Designing a minibinder against a Hyphomicrobiales integrase

The target is an integrase from Hyphomicrobiales, possibly a single domain of it: MYDRAAIMKAAHRYAQTYKGRQWSYVYLLKHGLKKAWAEAKEGLTAQERRAAFIRDEIDALQFKTLRYDTITMRRRLETELASIAA

The starting binder is: SSEEEELDELLEKLFENFPELFKEFLKEKGLDVNDISEEKLEEKLKEFKKFYKKHPKEFREILKYLKEEGMPEKEIAFYMLEVFMAMKENQ

The predicted pose of the binder on its target:
Amino acid sequence: MYDRAAIMKAAHRYAQTYKGRQWSYVYLLKHGLKKAWAEAKEGLTAQERRAAFIRDEIDALQFKTLRYDTITMRRRLETELASIAA
Amino acid sequence: SSEEEELDELLEKLFENFPELFKEFLKEKGLDVNDISEEKLEEKLKEFKKFYKKHPKEFREILKYLKEEGMPEKEIAFYMLEVFMAMKENQ
């Protein structure tokens, strides 16, 4: 989920860093927007990678010996996954 | 090129739908749009076109970038309106 207001705020911060008479503000904002958007995508991608890792761990539990710690591990992984997916 | 034709089509949609898009944009920001006349909306469209003509390369590059990122056309329009408002503030 992308928050346009937060992304634009970050884009303006990047643009203001290099504000000067040499470049137009739209030129600076273009680069700032690209950077802010890329950072927002990286945050979502990192969450998606972590969620995928957790799902793989849960699926792997079905092939392990039934023991107390396997049940506990599953519950802990499912709790973490729910917190990321929310 | 066909890339430039696609950008031209997207710009034309933005210009043609500007009154509705701009009102929705303002409403999203919490502003009351019930008092905005068609004459005021036409004035804002003229201002938007003026800023585009002043910086066509940068506007087109932003439009192309967001399109390549797979952003829906309406969301692209809202980002272009954010850029427009930012440029008015910085002149």
């Amino acid at each position: 989920m992308y928050d346009r207001a937060a992304i634009m705020k970050a884009a303006h911060r990047y643009a203001q860093t290099y504000k000067g008479r040499q470049w137009s503000y739209v030129y600076l904002l273009k680069h700032g927007l690209k950077k802010a958007w890329a950072e927002a995508k990286e945050g979502l991608t990192a969450q998606e990678r972590r969620a995928a890792f957790i799902r793989d761990e849960i699926d792997a539990l079905q092939f392990k010996t039934l023991r107390y710690d396997t049940i506990t591990m599953r519950r802990r992984l499912e709790t973490e996954l729910a917190s990321i997916a929310a | 090129s066909s890339e430039e034709e696609e950008l031209d089509e997207l710009l034309e949609k933005l210009f043609e739908n500007f009154p509705e898009l701009f009102k929705e944009f303002l409403k999203e920001k919490g502003l009351d749009v019930n008092d905005i006349s068609e004459e005021k909306l036409e004035e804002k469209l003229k201002e938007f076109k003026k800023f585009y003509k002043k910086h066509p390369k940068e506007f087109r590059e932003i439009l192309k970038y967001l399109k390549e990122e797979g952003m829906p056309e309406k969301e692209i329009a809202f980002y272009m309106l954010e850029v427009f408002m930012a440029m008015k503030e910085n002149q």

None of these binders has been made or assayed, so every structure and binding effect is a computed prediction.

1. What happens when the binder takes F59Y in helix 3 and M87V in helix 4? Predicted binding is stronger, and both mutations are carried forward. Each position touches the target's Val26 before and after. Tyrosine adds a hydroxyl to the ring, while valine is shorter and less flexible than methionine. Either might fit better around this small hydrophobic residue, but neither can be credited alone.

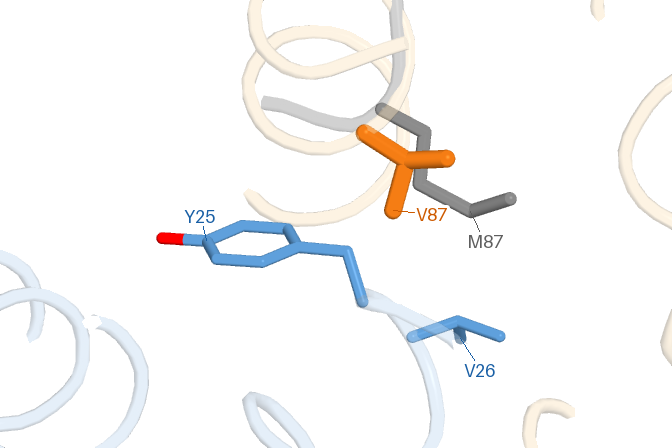
M87V beside target Tyr25 and Val26, with the old side chain gray, the new one orange and target residues blue. These views use one predicted model apiece and draw its polar contacts as dashes; some don't hold up in repeat predictions, and the text doesn't count them.

2. How does E82D, in helix 4, compare with the best design so far? The modelled interaction gets weaker. Like glutamate, aspartate forms a salt bridge with target Arg4 and touches target Met8. The partners do not explain the loss, though an acid one carbon shorter may reach them less comfortably.

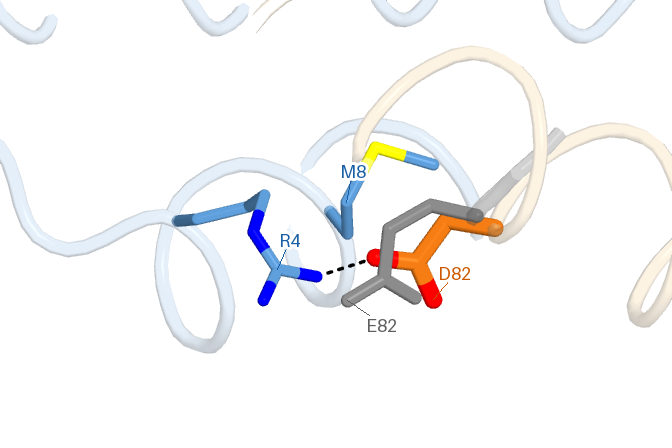
E82D with target Arg4 and Met8.

3. What does E28Y do in helix 1? It is predicted to destabilize the complex greatly. The binder's Glu28 pairs with target Arg4, and with tyrosine there the binder cannot be placed reliably. A neutral ring cannot form that salt bridge, which plausibly contributes.

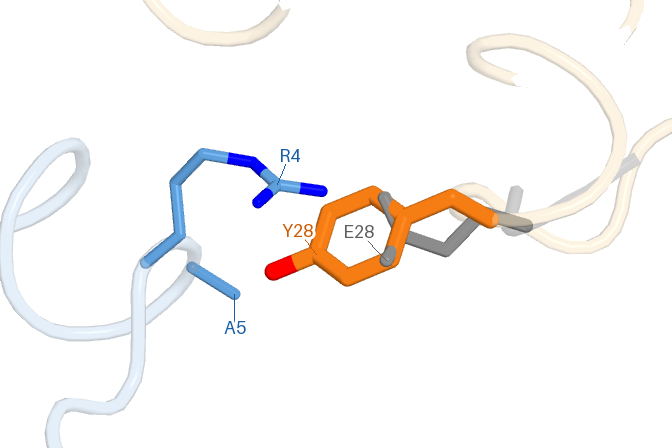
E28Y laid onto the earlier design's pose, near target Arg4 and Ala5.

4. And if V83A trims a side chain in helix 4? Predicted affinity is far lower. The binder's Val83 rests against target Leu29, whereas the alanine variant has no dependable bound structure. Removing two methyl groups probably leaves a hollow where nonpolar surfaces would otherwise meet.

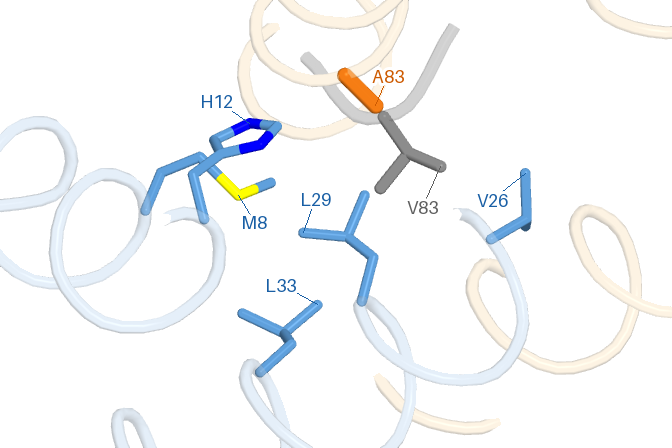
V83A among target Met8, His12, Val26, Leu29 and Leu33.

5. What comes of L10K, which puts a charge in place of a hydrophobic residue in helix 1? The predicted effect is positive, and Lys10 joins the best design so far. Neither side chain makes lasting contact with the target. Elsewhere, binder His55 gains contact with target Ser24, and binder Glu61 loses its close packing with target Lys30 while keeping their salt bridge. These shifts do not clearly explain the gain.

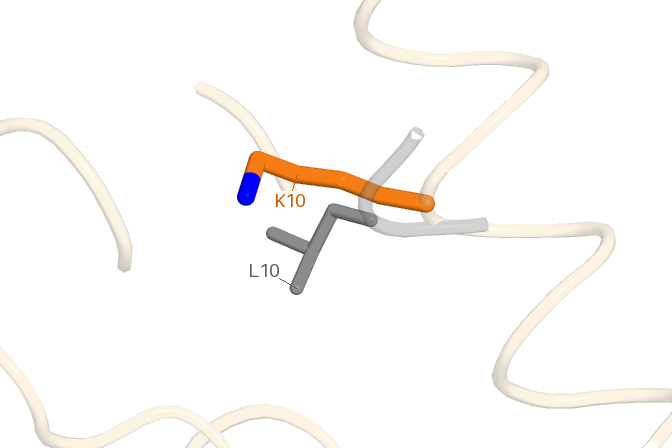
L10K, with no target residue near enough to draw.

6. What about K44M, which exchanges a charge for a hydrophobic residue in helix 2? Predicted binding is weaker. This position also has no persistent target contact, before or after. Yet binder Glu58 trades its salt bridge with target Lys30 for simple packing, binder Phe51 replaces Tyr59 against target Val26, and binder His55 leaves target Ser24. The cost may come indirectly, through this rearrangement.

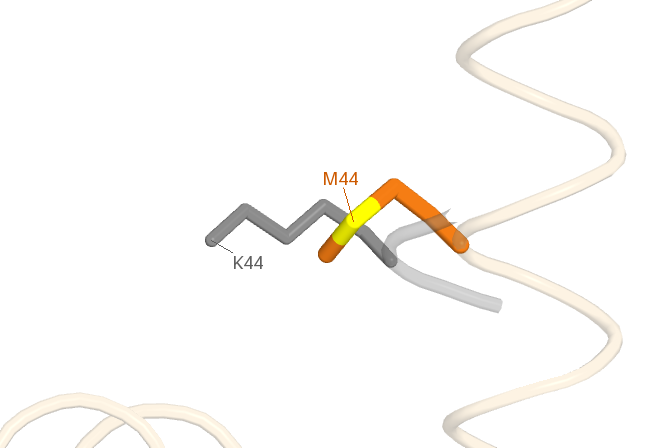
K44M, with no target residue close enough to show.

7. How does E82D fare now that the binder carries Lys10? The predicted effect is again negative. Aspartate retains glutamate's contacts with target Arg4 and Met8. Binder Glu61 settles against target Lys30, but binder Tyr65 loses its hydrogen bond to the backbone of target Lys34. The same outcome in two backgrounds suggests that length matters here even when charge is preserved.

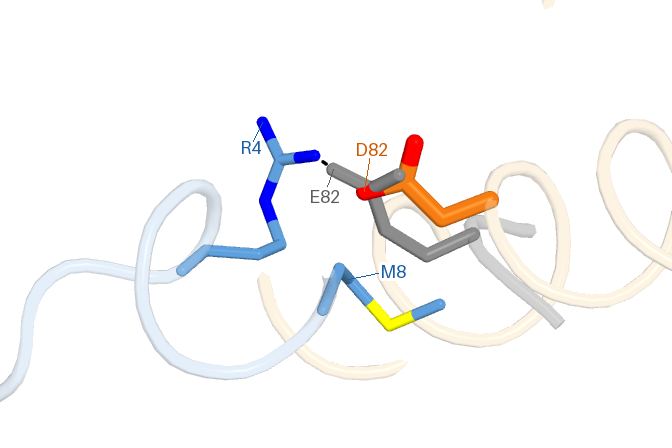
E82D next to target Arg4 and Met8.

8. What if E75D shortens another acid in helix 4? The modelled interaction gets much weaker. Aspartate keeps the salt bridge to target Arg4 and adds packing with it, while binder His55 and Tyr59 lose touch with target Ser24 and Val26, respectively. Perhaps holding the arginine with a shorter side chain shifts the binder at the expense of other contacts.

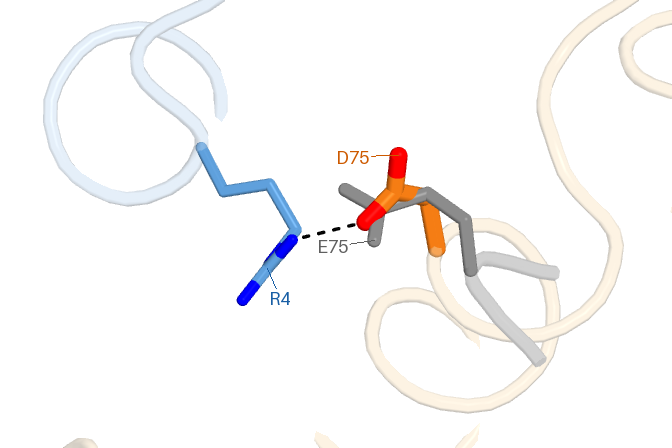
E75D with target Arg4.

9. Where does E82L lead? Predicted affinity is much lower. The binder's Glu82 offers nonpolar contact to target Arg4 and Met8, along with a charge that complements the arginine. Leucine could supply only the former, and no trustworthy binding arrangement emerges, so hydrophobic surface alone seems insufficient.

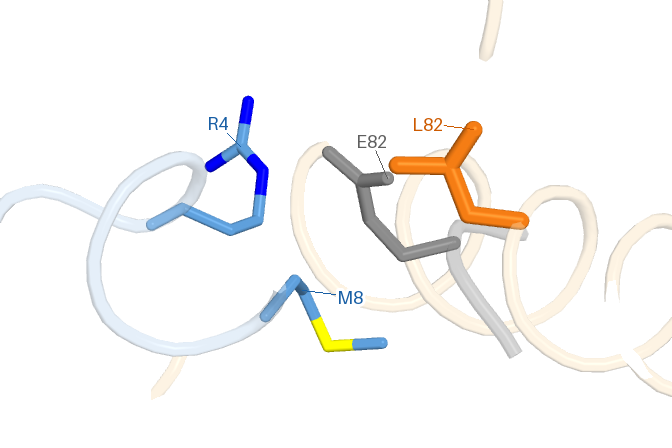
E82L overlaid on the earlier design's pose, with target Arg4 and Met8.

10. Suppose H55F, in a loop, comes with E58K, in helix 3: what follows? The pair is predicted to destabilize the complex severely. Beforehand, binder His55 touches target Ser24 and Val26, while binder Glu58 lies against target Val26 and Tyr27 and forms a salt bridge with Lys30. Afterward, the binder's placement is uncertain. Repulsion between lysines is a reasonable suspect, but the phenylalanine may share the blame.

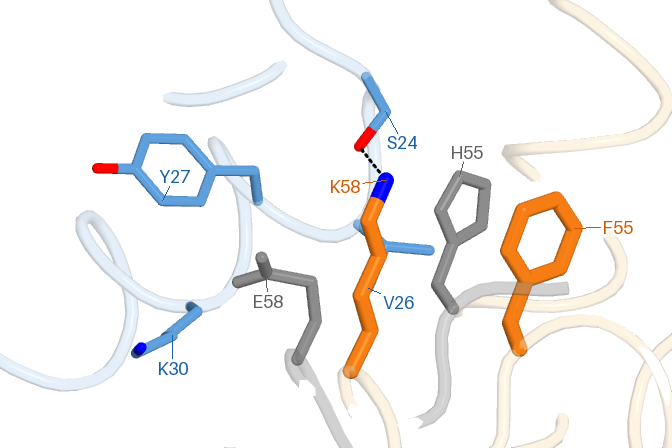
H55F and E58K with target Ser24, Val26, Tyr27 and Lys30.

11. How do E82S and V87L act together in helix 4? Their predicted effect is strongly negative, and the variant's contacts cannot be assigned with confidence. Serine lacks the reach and charge that binder Glu82 presents to target Arg4, and leucine adds bulk where binder Val87 meets target Val26. Earlier trials make the lost glutamate a likely cause, although this one does not isolate it.

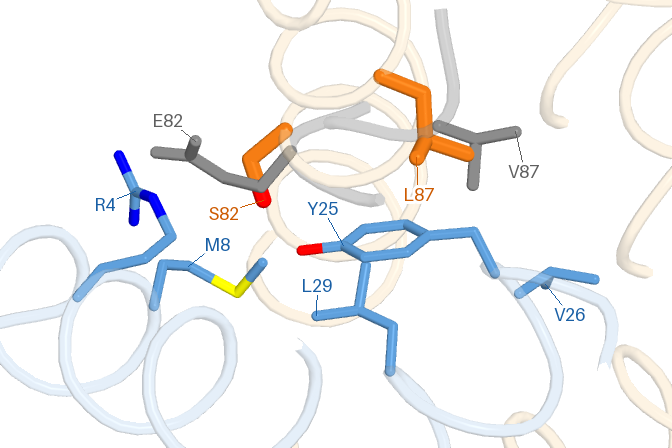
E82S and V87L laid onto the earlier design's pose, with target Arg4, Met8, Tyr25, Val26 and Leu29.

12. What does a larger ring, Y79W, do in helix 4? Predicted binding is far weaker. The binder's Tyr79 contacts target Arg4, Met8 and Leu33, and tryptophan extends this to Ile7 and Trp37. However, the hydrogen bond from binder Tyr65 to the target's Lys34 backbone disappears. The bulkier ring may displace its neighbors, so touching more residues need not mean fitting better.

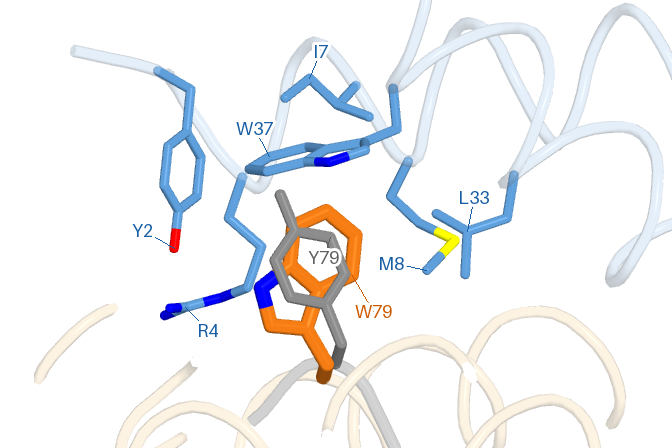
Y79W among target Tyr2, Arg4, Ile7, Met8, Leu33 and Trp37.

13. What results from E61K in helix 3 together with V87M, which restores the starting methionine? Predicted affinity drops sharply. The salt bridge from binder Glu61 to target Lys30 becomes impossible, the side chain facing target Val26 grows, and no reliable complex is found. The starting binder accommodates methionine, which points toward the charge reversal without proving it responsible.

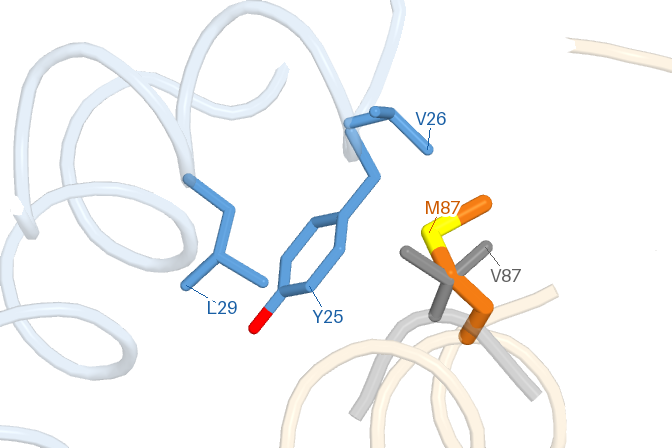
V87M near target Tyr25, Val26 and Leu29.

14. How does helix 1 take E28L? The modelled interaction weakens. Where glutamate forms a salt bridge with target Arg4, leucine only grazes it. Among other shifts, binder Glu58 loses its salt bridge to target Lys30, and binder Tyr59 leaves target Val26. Leucine costs less than tyrosine does in trial 3, on an earlier background, but both results suggest that the negative charge is useful.

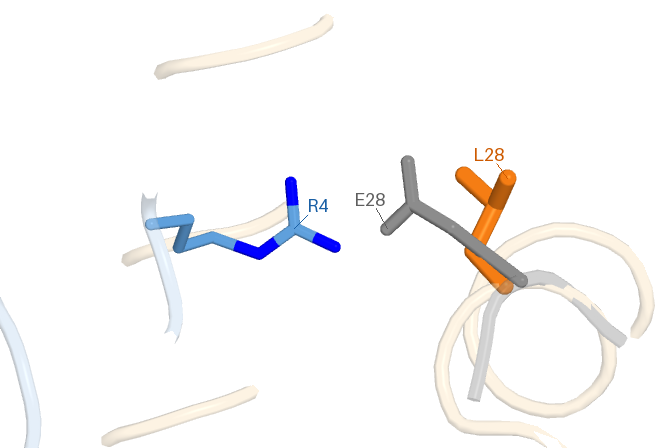
E28L with target Arg4.

15. What should we expect from Y59R in helix 3 plus F78W in helix 4? The predicted effect is negative and large. Binder Tyr59 ordinarily covers target Val26, and binder Phe78 lies along target Arg4, but how the variant sits is unclear. Arginine may suit a nonpolar partner poorly, tryptophan may crowd its site, or both.

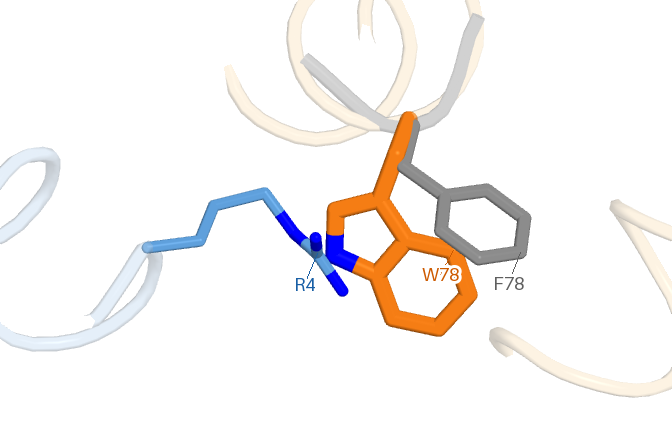
F78W superimposed on the earlier design's pose, beside target Arg4.

16. And the neighboring mutations E82K and V83L? Predicted binding becomes much weaker, with no well-defined docking. Lysine puts a positive charge where binder Glu82 pairs with target Arg4, which probably causes repulsion. Leucine may also overfill the space binder Val83 occupies against target Leu29, but its separate effect is unknown.

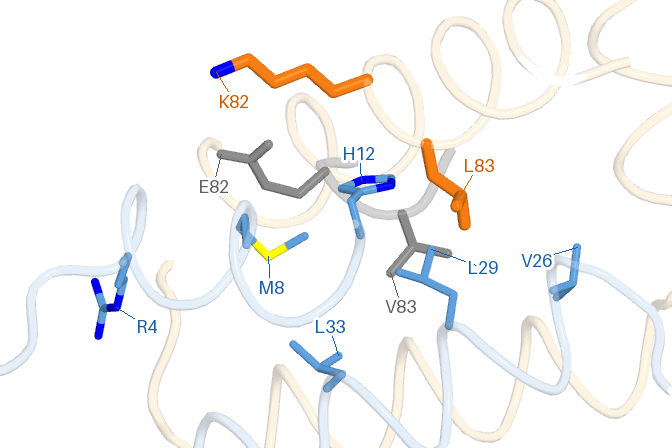
E82K and V83L with target Arg4, Met8, His12, Val26, Leu29 and Leu33.

17. What happens when A86L enlarges a side chain in helix 4? It is predicted to stabilize the complex, and it is carried forward. Alanine touches only target His12, while leucine also reaches Met8, Tyr25 and Leu29, and binder Val87 gains contact with target Tyr25. Leucine appears to fill a largely hydrophobic space. That seemingly outweighs losing the hydrogen bond from binder Asn90 to target Gln16 and the contact between binder His55 and target Ser24.

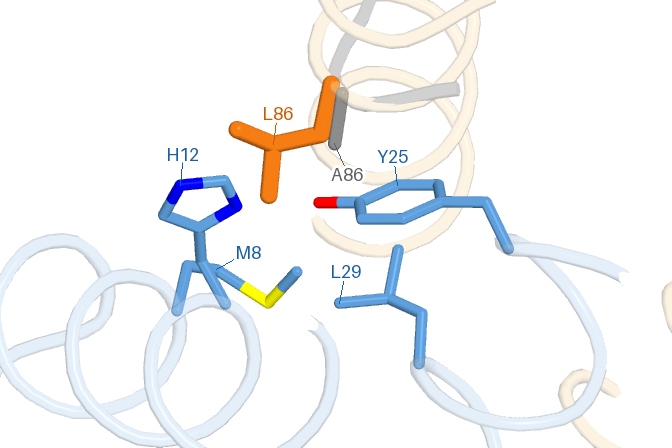
A86L among target Met8, His12, Tyr25 and Leu29.

18. How do the conservative mutations I62L, in helix 3, and Y79F, in helix 4, turn out? The modelled interaction gets far weaker. Leucine keeps isoleucine's contact with target Lys30 and adds Leu33, while phenylalanine keeps tyrosine's partners and adds target Tyr2 and Ile7. Binder Glu75 gains a hydrogen bond to target Tyr2, but binder Leu86 parts from target Met8. The contacts do not readily explain so large a loss, and neither mutation can be singled out.

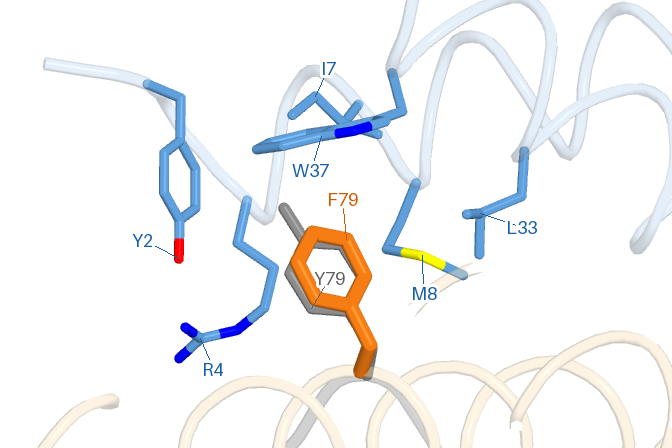
Y79F with target Tyr2, Arg4, Ile7, Met8, Leu33 and Trp37.

19. What does combining E28Y with E82L give? Predicted affinity is far lower than for the best design so far, and the bound arrangement is unresolved. Both binder glutamates form salt bridges with target Arg4, which neither replacement can do. Each mutation is also very costly alone in earlier trials, consistent with this arginine favoring acidic surroundings.

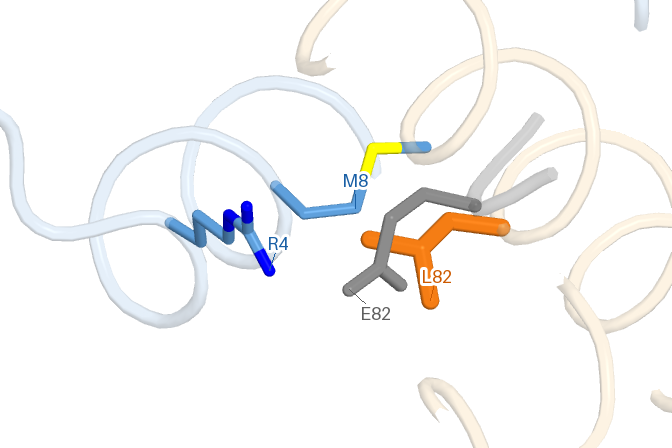
E82L beside target Arg4 and Met8.

The best design overall carries L10K, F59Y, A86L and M87V, and its predicted binding is far stronger than the starting binder's, with a confidently modelled interface.

Its sequence is: SSEEEELDEKLEKLFENFPELFKEFLKEKGLDVNDISEEKLEEKLKEFKKFYKKHPKEYREILKYLKEEGMPEKEIAFYMLEVFMLVKENQ

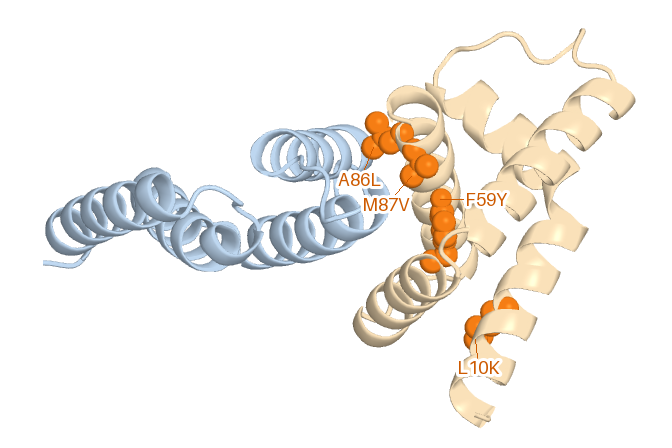
The whole final complex, with the target pale blue, the binder pale orange and side chains that differ from the start as orange spheres.

What, then, does this target want from a binder? The predictions favor glutamates at binder positions 28, 75 and 82 around target Arg4, with Phe78 and Tyr79 alongside. They also appear to favor acids at 58 and 61 facing target Lys30, though that evidence comes from paired mutations. Binder Tyr65, Glu69 and Met71 meet target Trp37, but no trial changes them.

On the target's hydrophobic surface, the predictions favor carefully sized binder side chains: Val83 against target Leu29, Leu86 among target Met8, His12, Tyr25 and Leu29, and Tyr59 together with Val87 at target Val26. Away from the interface, they prefer lysines at binder positions 10 and 44. They argue against shortening, neutralizing or reversing the interface acids, shrinking binder Val83, or enlarging binder Tyr79 to tryptophan.